Engineer: The target is Marinobacter FliT: MTNDAHEALARLDERIDQLQRALEARDWTRLGELNADVRTLIDPVMDAMEQRQLAPTEVQKRLRTLEQFVQQADSKAREARDEAREALEQVGQNRKAASTYARVSGRDRS

The starting nanobody is: QVQLVESGGGLVQPGGSLRLSCAASGFTSSEHSMNWVRQPPGKGLEWVSGISSSGSQTRYADSVEGRFTIIRDNDKKMVYLQMTSLKTEDTAVYYCARYTSSGGTLTLEHEGQGTQVTVSS

The predicted pose of the binder on its target:
């Protein structure tokens, strides 16, 4: 591995770590920020592999890790959306109950 | 103040083993990738190995792959280089190093005095 190739791979590896930490924390804003320029970190690694400065197996390992990350992120995002939907349904039920109580109390006064 | 303190070097015969240690302080080392670089006698610095901030990814120079293992312990703020099957060509001062940004460019900087590894029969 040459000096330029090790730097390119190191930048990608660090971004993978950062993505994994943001996903574990369910920090969707940070995850979106980190993901926005991942291509710019992949492209130099692909160039280094094409110039035979990185072994294809080392690059494939990182790409598979990113693929698995995307699948995990999709799954966790769906879970978070489902949890939010359930919470909003409960708020709706609590508001309905409160509205019914207020309506009954007002009718008793009239 | 950032401090990187290397230790564990020594004189060994070819085929021998050593474990180098790097104690990091003055920064949140667990948020940085860490590296080993070395300077052979009369030569410039060369990169040896790196490890991502969590430790999940490791990288090695072709000349050491299969013989050296980089490990980190973020709780103890330590980075190690386990060296086996040492060759005379591995003779160098070894430094641990981190990437720093200077004018938007990442550079690999070491701050410690390093630790001498001498492989001689």
């Amino acid at each position: 591995m040459t000096n330029d190739a090790h730097e390119a791979l190191a930048r990608l590896d660090e971004r993978i770590d950062q993505l994994q930490r943001a996903l574990e924390a369910r920090d969707w804003t940070r995850l979106g920020e980190l993901n926005a320029d991942v291509r710019t970190l992949i492209d130099p690694v692909m160039d280094a592999m094409e110039q035979r400065q990185l072994a294809p197996t080392e690059v494939q390992k990182r790409l598979r890790t990113l693929e698995q990350f995307v699948q995990q992120a999709d799954s966790k995002a769906r879970e978070a959306r489902d949890e939010a939907r359930e919470a909003l349904e409960q708020v709706g039920q609590n508001r309905k109950a409160a509205s019914t109580y207020a309506r009954v109390s007002g009718r008793d006064r009239s | 103040q950032v401090q990187l303190v290397e230790s564990g070097g020594g004189l060994v015969q070819p085929g021998g083993s050593l474990r180098l240690s790097c104690a990091a302080s003055g920064f949140t080392s667990s948020e940085h990738s860490m590296n080993w670089v070395r300077q052979p006698p009369g030569k410039g610095l060369e990169w040896v190995s790196g490890i991502s901030s969590s430790g999940s990814q490791t990288r090695y120079a072709d000349s050491v792959e299969g013989r050296f293992t980089i490990i980190r312990d973020n709780d103890k703020k330590m980075v190690y280089l386990q060296m086996t099957s040492l060759k005379t060509e591995d003779t160098a001062v070894y430094y641990c190093a981190r990437y720093t940004s200077s004018g938007g460019t990442l550079t690999l900087e070491h701050e410690g005095q390093g630790t001498q590894v001498t492989v001689s029969s």

How does it sit, numbering each chain sequentially?

Analyst: Mostly along the target's first helix. Binder Ser52, Ser53, Ser54 and Ser56 hydrogen-bond to target Asp17, while binder Gln57 and Thr58 reach target Arg62. Binder Arg59 pairs with target Asp13, and binder Trp47 and Tyr99 meet target His6. These structures, and every gain, loss or neutral effect, are computed rather than measured.

Engineer: With that as the reference, does Y99V hurt binding?

Analyst: Yes, predicted binding falls sharply. Binder Tyr99 hydrogen-bonds to target His6 and rests against Ala10. Valine yields no reliable pose, probably because it lacks both the reach and the hydroxyl.

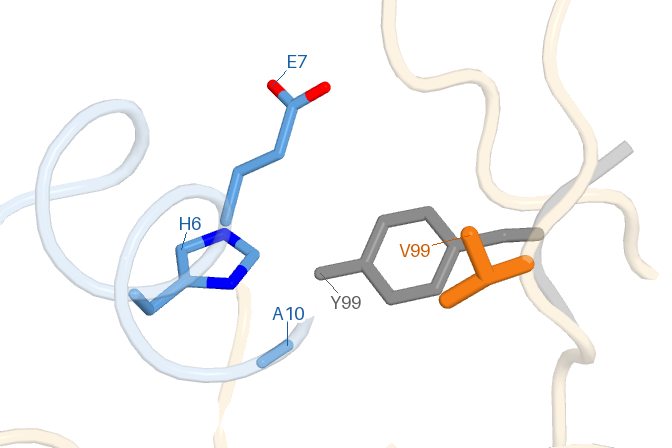
Y99V is overlaid on the reference pose, with the old side chain gray, the new one orange and target His6, Glu7 and Ala10 blue. The close-ups each come from a single predicted structure, whose polar contacts are dashed; a bond that most other predictions lack is treated as absent in the text.

Engineer: After S52V, does the nanobody bind more or less avidly?

Analyst: Far less avidly, the predictions suggest. Binder Ser52 hydrogen-bonds to target Asp17. Valine offers that carboxylate no donor, which may explain why the variant cannot be placed with confidence.

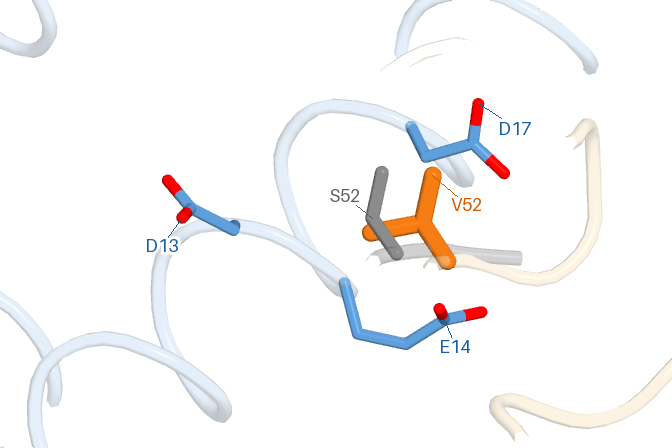
S52V is shown with target Asp13, Glu14 and Asp17.

Engineer: Would a Q57L variant lose grip?

Analyst: No, its predicted grip stays about the same. Leucine trades glutamine's hydrogen bond to target Arg62 for packing against Ile16, Lys61 and Arg62, still touching Asp13. Binder Ser56 loses its bond to target Asp17, and a backbone bond to target Glu14 passes from binder Ser53 to Ser33. These changes may cancel out, and Gln57 stays.

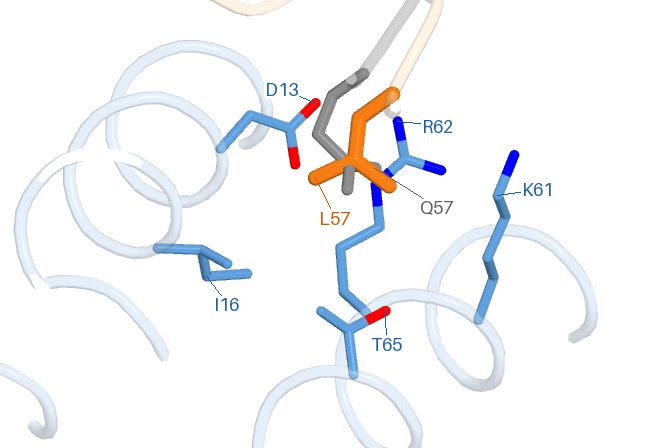
Q57L is shown with target Asp13, Ile16, Lys61 and Arg62.

Engineer: Does T58I+R59I hurt binding?

Analyst: Yes, severely in the prediction, leaving no dependable pose. Binder Thr58 bonds to target Arg62 through backbone, while binder Arg59 lies against target Leu9 and Ala10 and forms a salt bridge with Asp13. Losing that charge is a plausible cause, but this round cannot separate the substitutions.

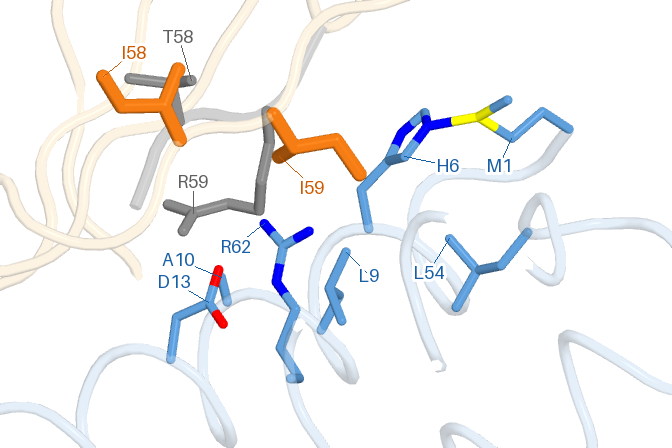
T58I+R59I is shown with target Leu9, Ala10, Asp13 and Arg62.

Engineer: After S101D, is binding more or less avid?

Analyst: More avid, by the prediction, so this becomes the reference. Neither serine nor aspartate at binder position 101 holds a steady target contact, so the contacts do not explain the gain.

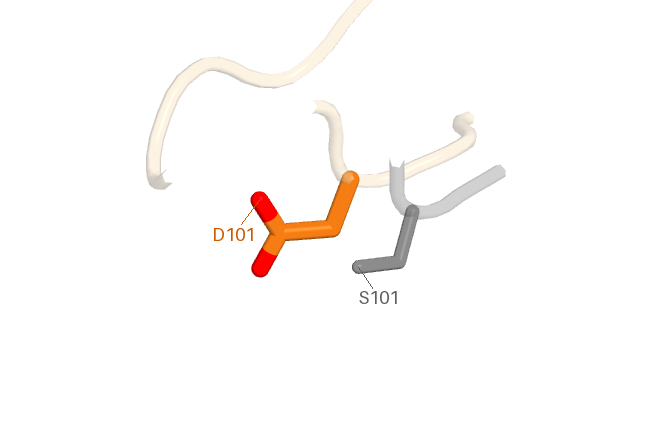
S101D is shown with no target residue close enough to draw.

Engineer: Would adding T100Y loosen the grip?

Analyst: No, the modelled grip is essentially unchanged. Neither threonine nor the larger tyrosine engages the target consistently, and the reference keeps Thr100.

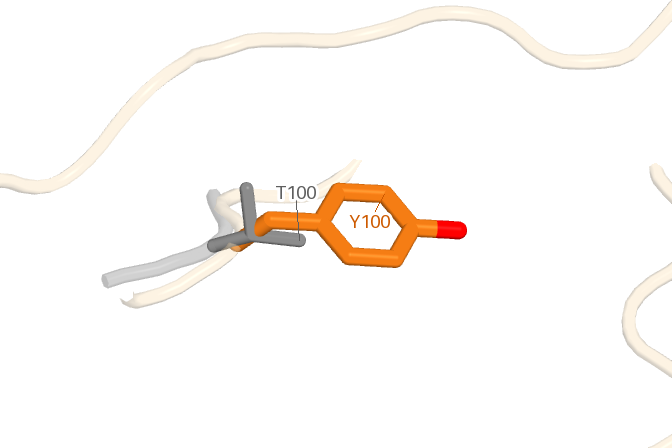
T100Y is shown with no target residue within drawing range.

Engineer: Does Q57R hurt binding?

Analyst: Yes, a large loss is predicted. Binder Gln57 rests on target Asp13, whereas arginine gives no trustworthy pose. Target Lys61 and Arg62 lie nearby, so charge repulsion could explain why arginine fails where neutral leucine is tolerated.

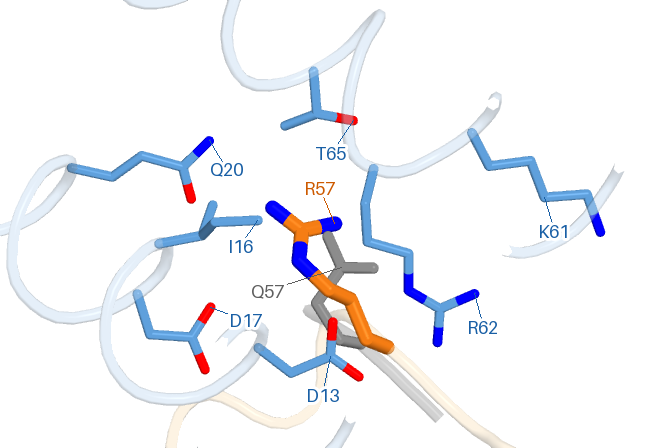
Q57R is shown with target Asp13, Ile16, Lys61 and Arg62.

Engineer: After S52N, does it bind more or less avidly?

Analyst: Much less avidly, as computed. Binder Ser52 touches target Asp13 and bonds to Asp17; with asparagine, the placement becomes uncertain. Asparagine can donate hydrogen bonds, so this and valine together suggest that serine's small size and hydroxyl geometry matter.

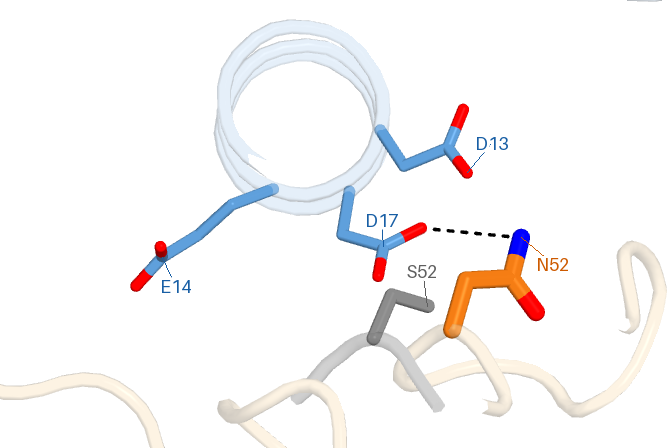
S52N is shown with target Asp13, Glu14 and Asp17.

Engineer: If Y99I were made, would it lose grip?

Analyst: Yes, its grip is expected to loosen greatly. In this reference, binder Tyr99 spreads over target His6, Glu7 and Ala10, bonding to His6. Isoleucine, like valine, gives no reliable pose, suggesting that a branched hydrocarbon cannot replace the hydroxyl-bearing ring.

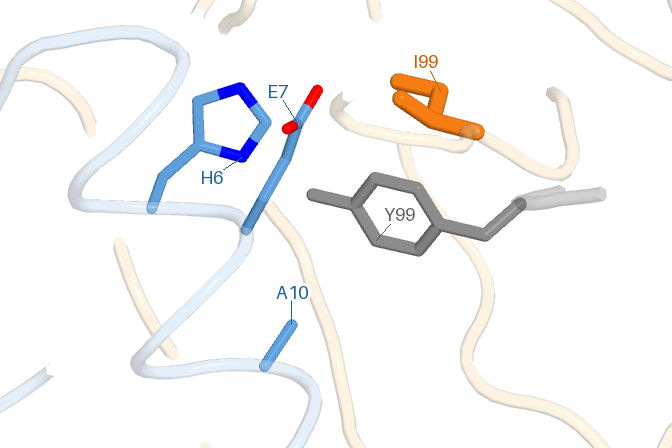
Y99I is overlaid on the reference pose beside target His6, Glu7 and Ala10.

Engineer: Does R59T hurt binding?

Analyst: Yes, predicted binding drops steeply, with no convincing pose. This round isolates binder Arg59. Short, neutral threonine cannot form its salt bridge with target Asp13, and probably also sacrifices the packing along Leu9 and Ala10.

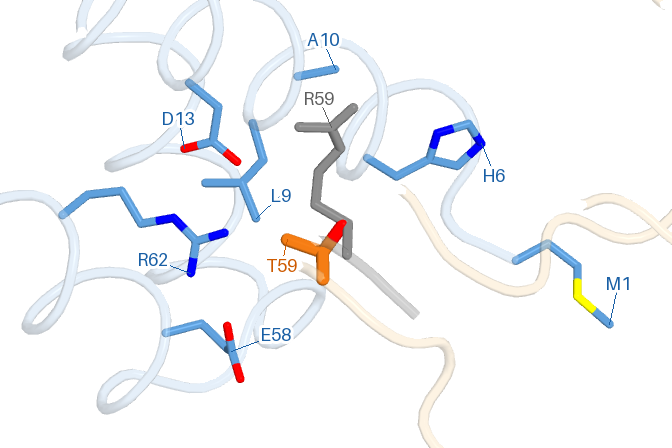
R59T is shown with target Leu9, Ala10 and Asp13.

Engineer: After S53A+R59T, is binding more or less avid?

Analyst: Far less avid in the prediction, and the pose is unresolved. Alanine removes the binder Ser53 hydroxyl, which bonds to target Glu14 and Arg21. But R59T is already damaging alone, so alanine's own cost is unknown.

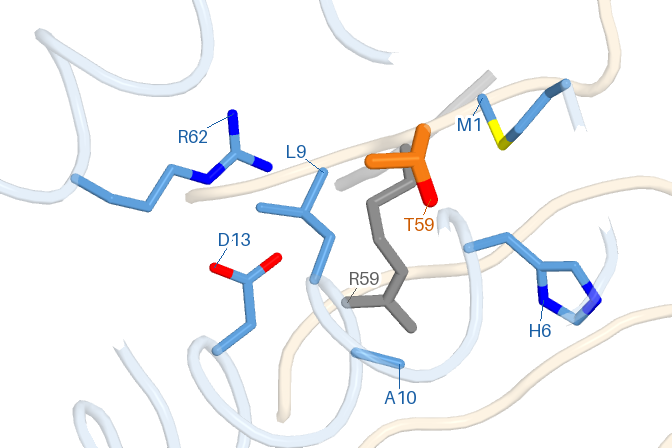
The R59T substitution of this pair is shown with target Leu9, Ala10 and Asp13.

Engineer: Would G55H+G104W lose grip?

Analyst: Yes, its computed grip is far weaker. Binder Gly55 grazes target Asp17, and binder Gly104 makes a backbone hydrogen bond to target Arg11. The variant has no clear placement. Bulky rings might crowd the interface or restrict loop shapes that glycine allows, though either substitution could be responsible.

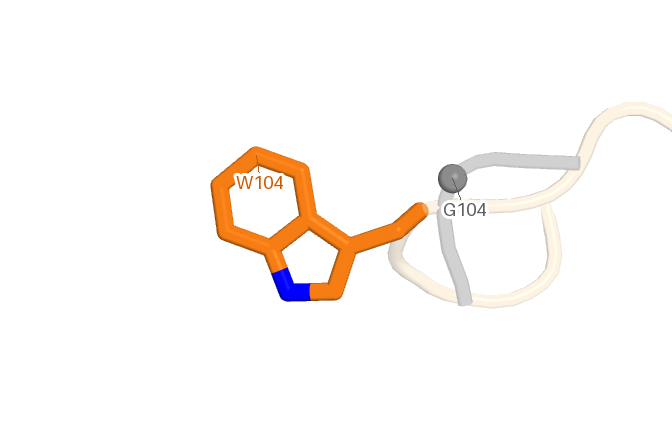
G104W is overlaid on the reference pose, with no target residue close enough to draw.

Engineer: Does S53Q+R59V hurt binding?

Analyst: Yes, the predicted loss is large, and no dependable pose emerges. Glutamine may be too long to reproduce binder Ser53's bonds to target Glu14 and Arg21, while valine cannot pair with target Asp13. With binder Arg59 also replaced, glutamine's effect remains unclear.

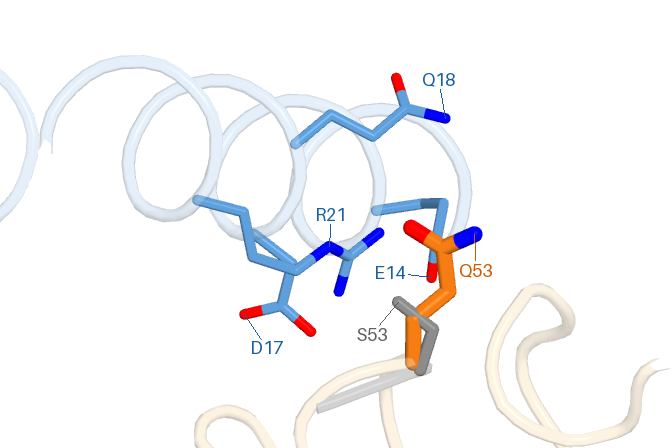
S53Q is overlaid on the reference pose beside target Glu14, Asp17, Gln18 and Arg21.

Engineer: After H32K+S33G, does it bind more or less avidly?

Analyst: More avidly, the predictions indicate, and both join S101D in the reference. Binder His32 and Ser33 only brush target Glu14. Afterwards Gly33 still does, Lys32 has no stable contact, and binder Gly104 loses its bond to target Arg11. Lysine might suit the acidic helix, or glycine might relax the loop, but the contacts establish neither explanation.

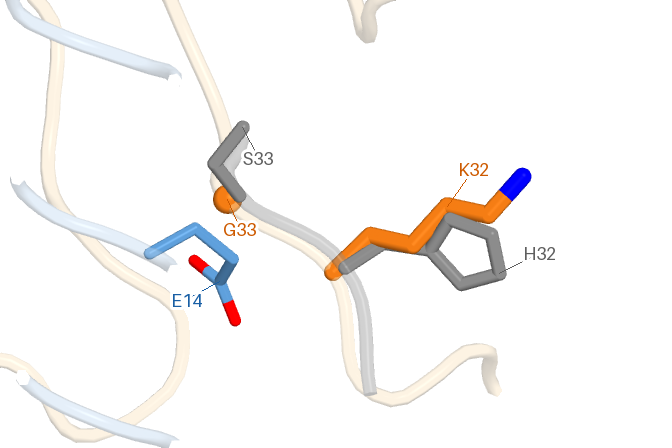
H32K+S33G is shown with target Glu14.

Engineer: If S52G+T58I were made, would it lose grip?

Analyst: Yes, its modelled grip loosens drastically, leaving the pose uncertain. Glycine removes the binder hydroxyl that bonds to target Asp17. Isoleucine could in principle keep the backbone bond to target Arg62, but T58I never appears alone, so its share is unknown.

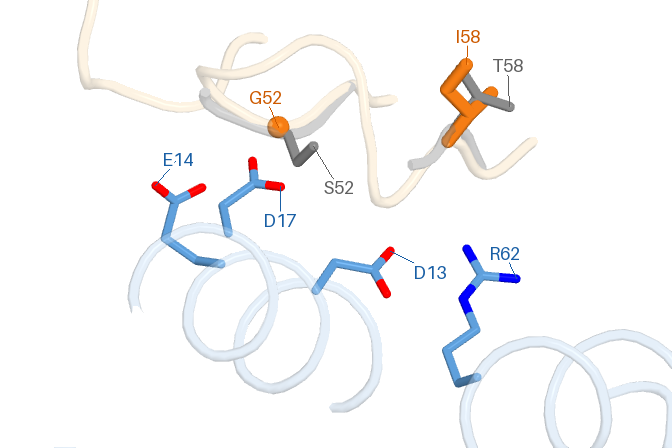
S52G+T58I is overlaid on the reference pose beside target Asp13, Glu14, Asp17 and Arg62.

Engineer: Does Q57F hurt binding?

Analyst: No, it helps predicted binding and enters the reference. Where glutamine rests only on target Asp13, phenylalanine also covers Ile16, Arg62 and Thr65. Its broad, uncharged ring may fill this patch better than leucine does. Binder Gly104 regains its bond to target Arg11, although binder Ser52 stops touching target Asp13 and binder Ser56 loses its bond to target Asp17.

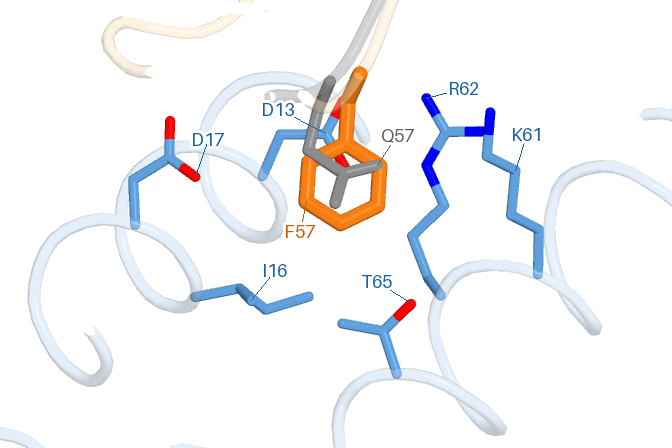
Q57F is shown with target Asp13, Ile16, Arg62 and Thr65.

Engineer: After T100Y on this reference, is binding more or less avid?

Analyst: Apparently neither; predicted binding looks unchanged. Again, neither residue makes a lasting target contact, so Thr100 stays.

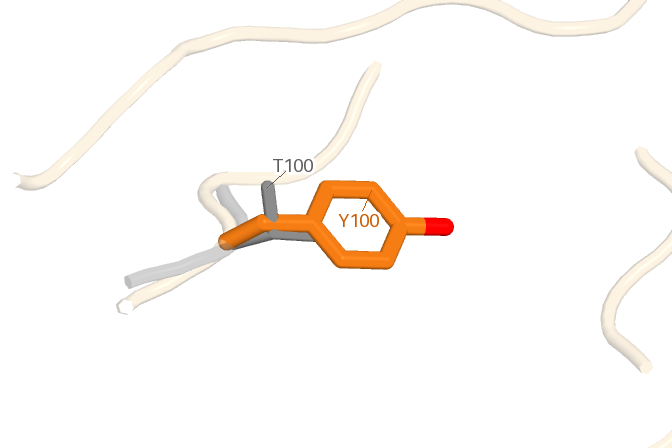
T100Y is shown with no target residue near enough to draw.

Engineer: Which design ranks best overall?

Analyst: H32K+S33G+Q57F+S101D, which has a confidently modelled interface and is predicted to bind far better than the start. Its sequence is: QVQLVESGGGLVQPGGSLRLSCAASGFTSSEKGMNWVRQPPGKGLEWVSGISSSGSFTRYADSVEGRFTIIRDNDKKMVYLQMTSLKTEDTAVYYCARYTDSGGTLTLEHEGQGTQVTVSS

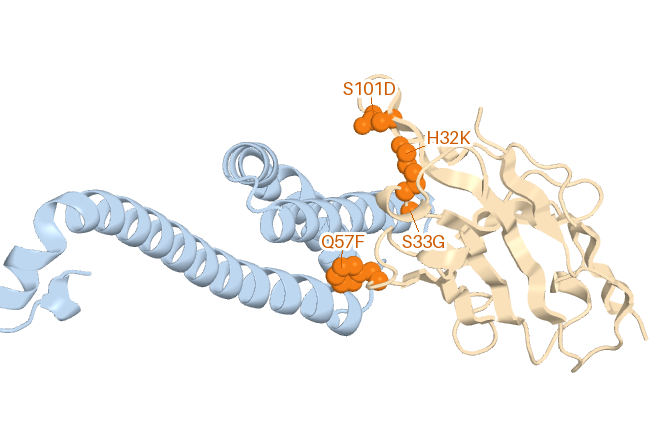
The whole final complex shows the target pale blue, the binder pale orange and side chains differing from the start as orange spheres.

Engineer: What does this target want from a binder?

Analyst: The predictions favor small hydroxyl side chains at binder positions 52 to 54, facing target Glu14, Asp17 and Arg21, with the clearest evidence for Ser52. They favor a long, positive Arg59 against target Asp13, Tyr99 against target His6, and an uncharged aromatic at 57 over target Ile16, Arg62 and Thr65. Binder Trp47, Asp62 and Leu106 add contacts whose importance is untested, alongside backbone bonds from Thr58 and Gly104. Binder Asp101 and the Lys32 and Gly33 pair are also favored, without a clear contact explanation.

On the binder, the predictions argue against valine or asparagine at 52, arginine at 57, short neutral residues at 59, branched aliphatic residues at 99, and putting bulky rings at 55 and 104 together.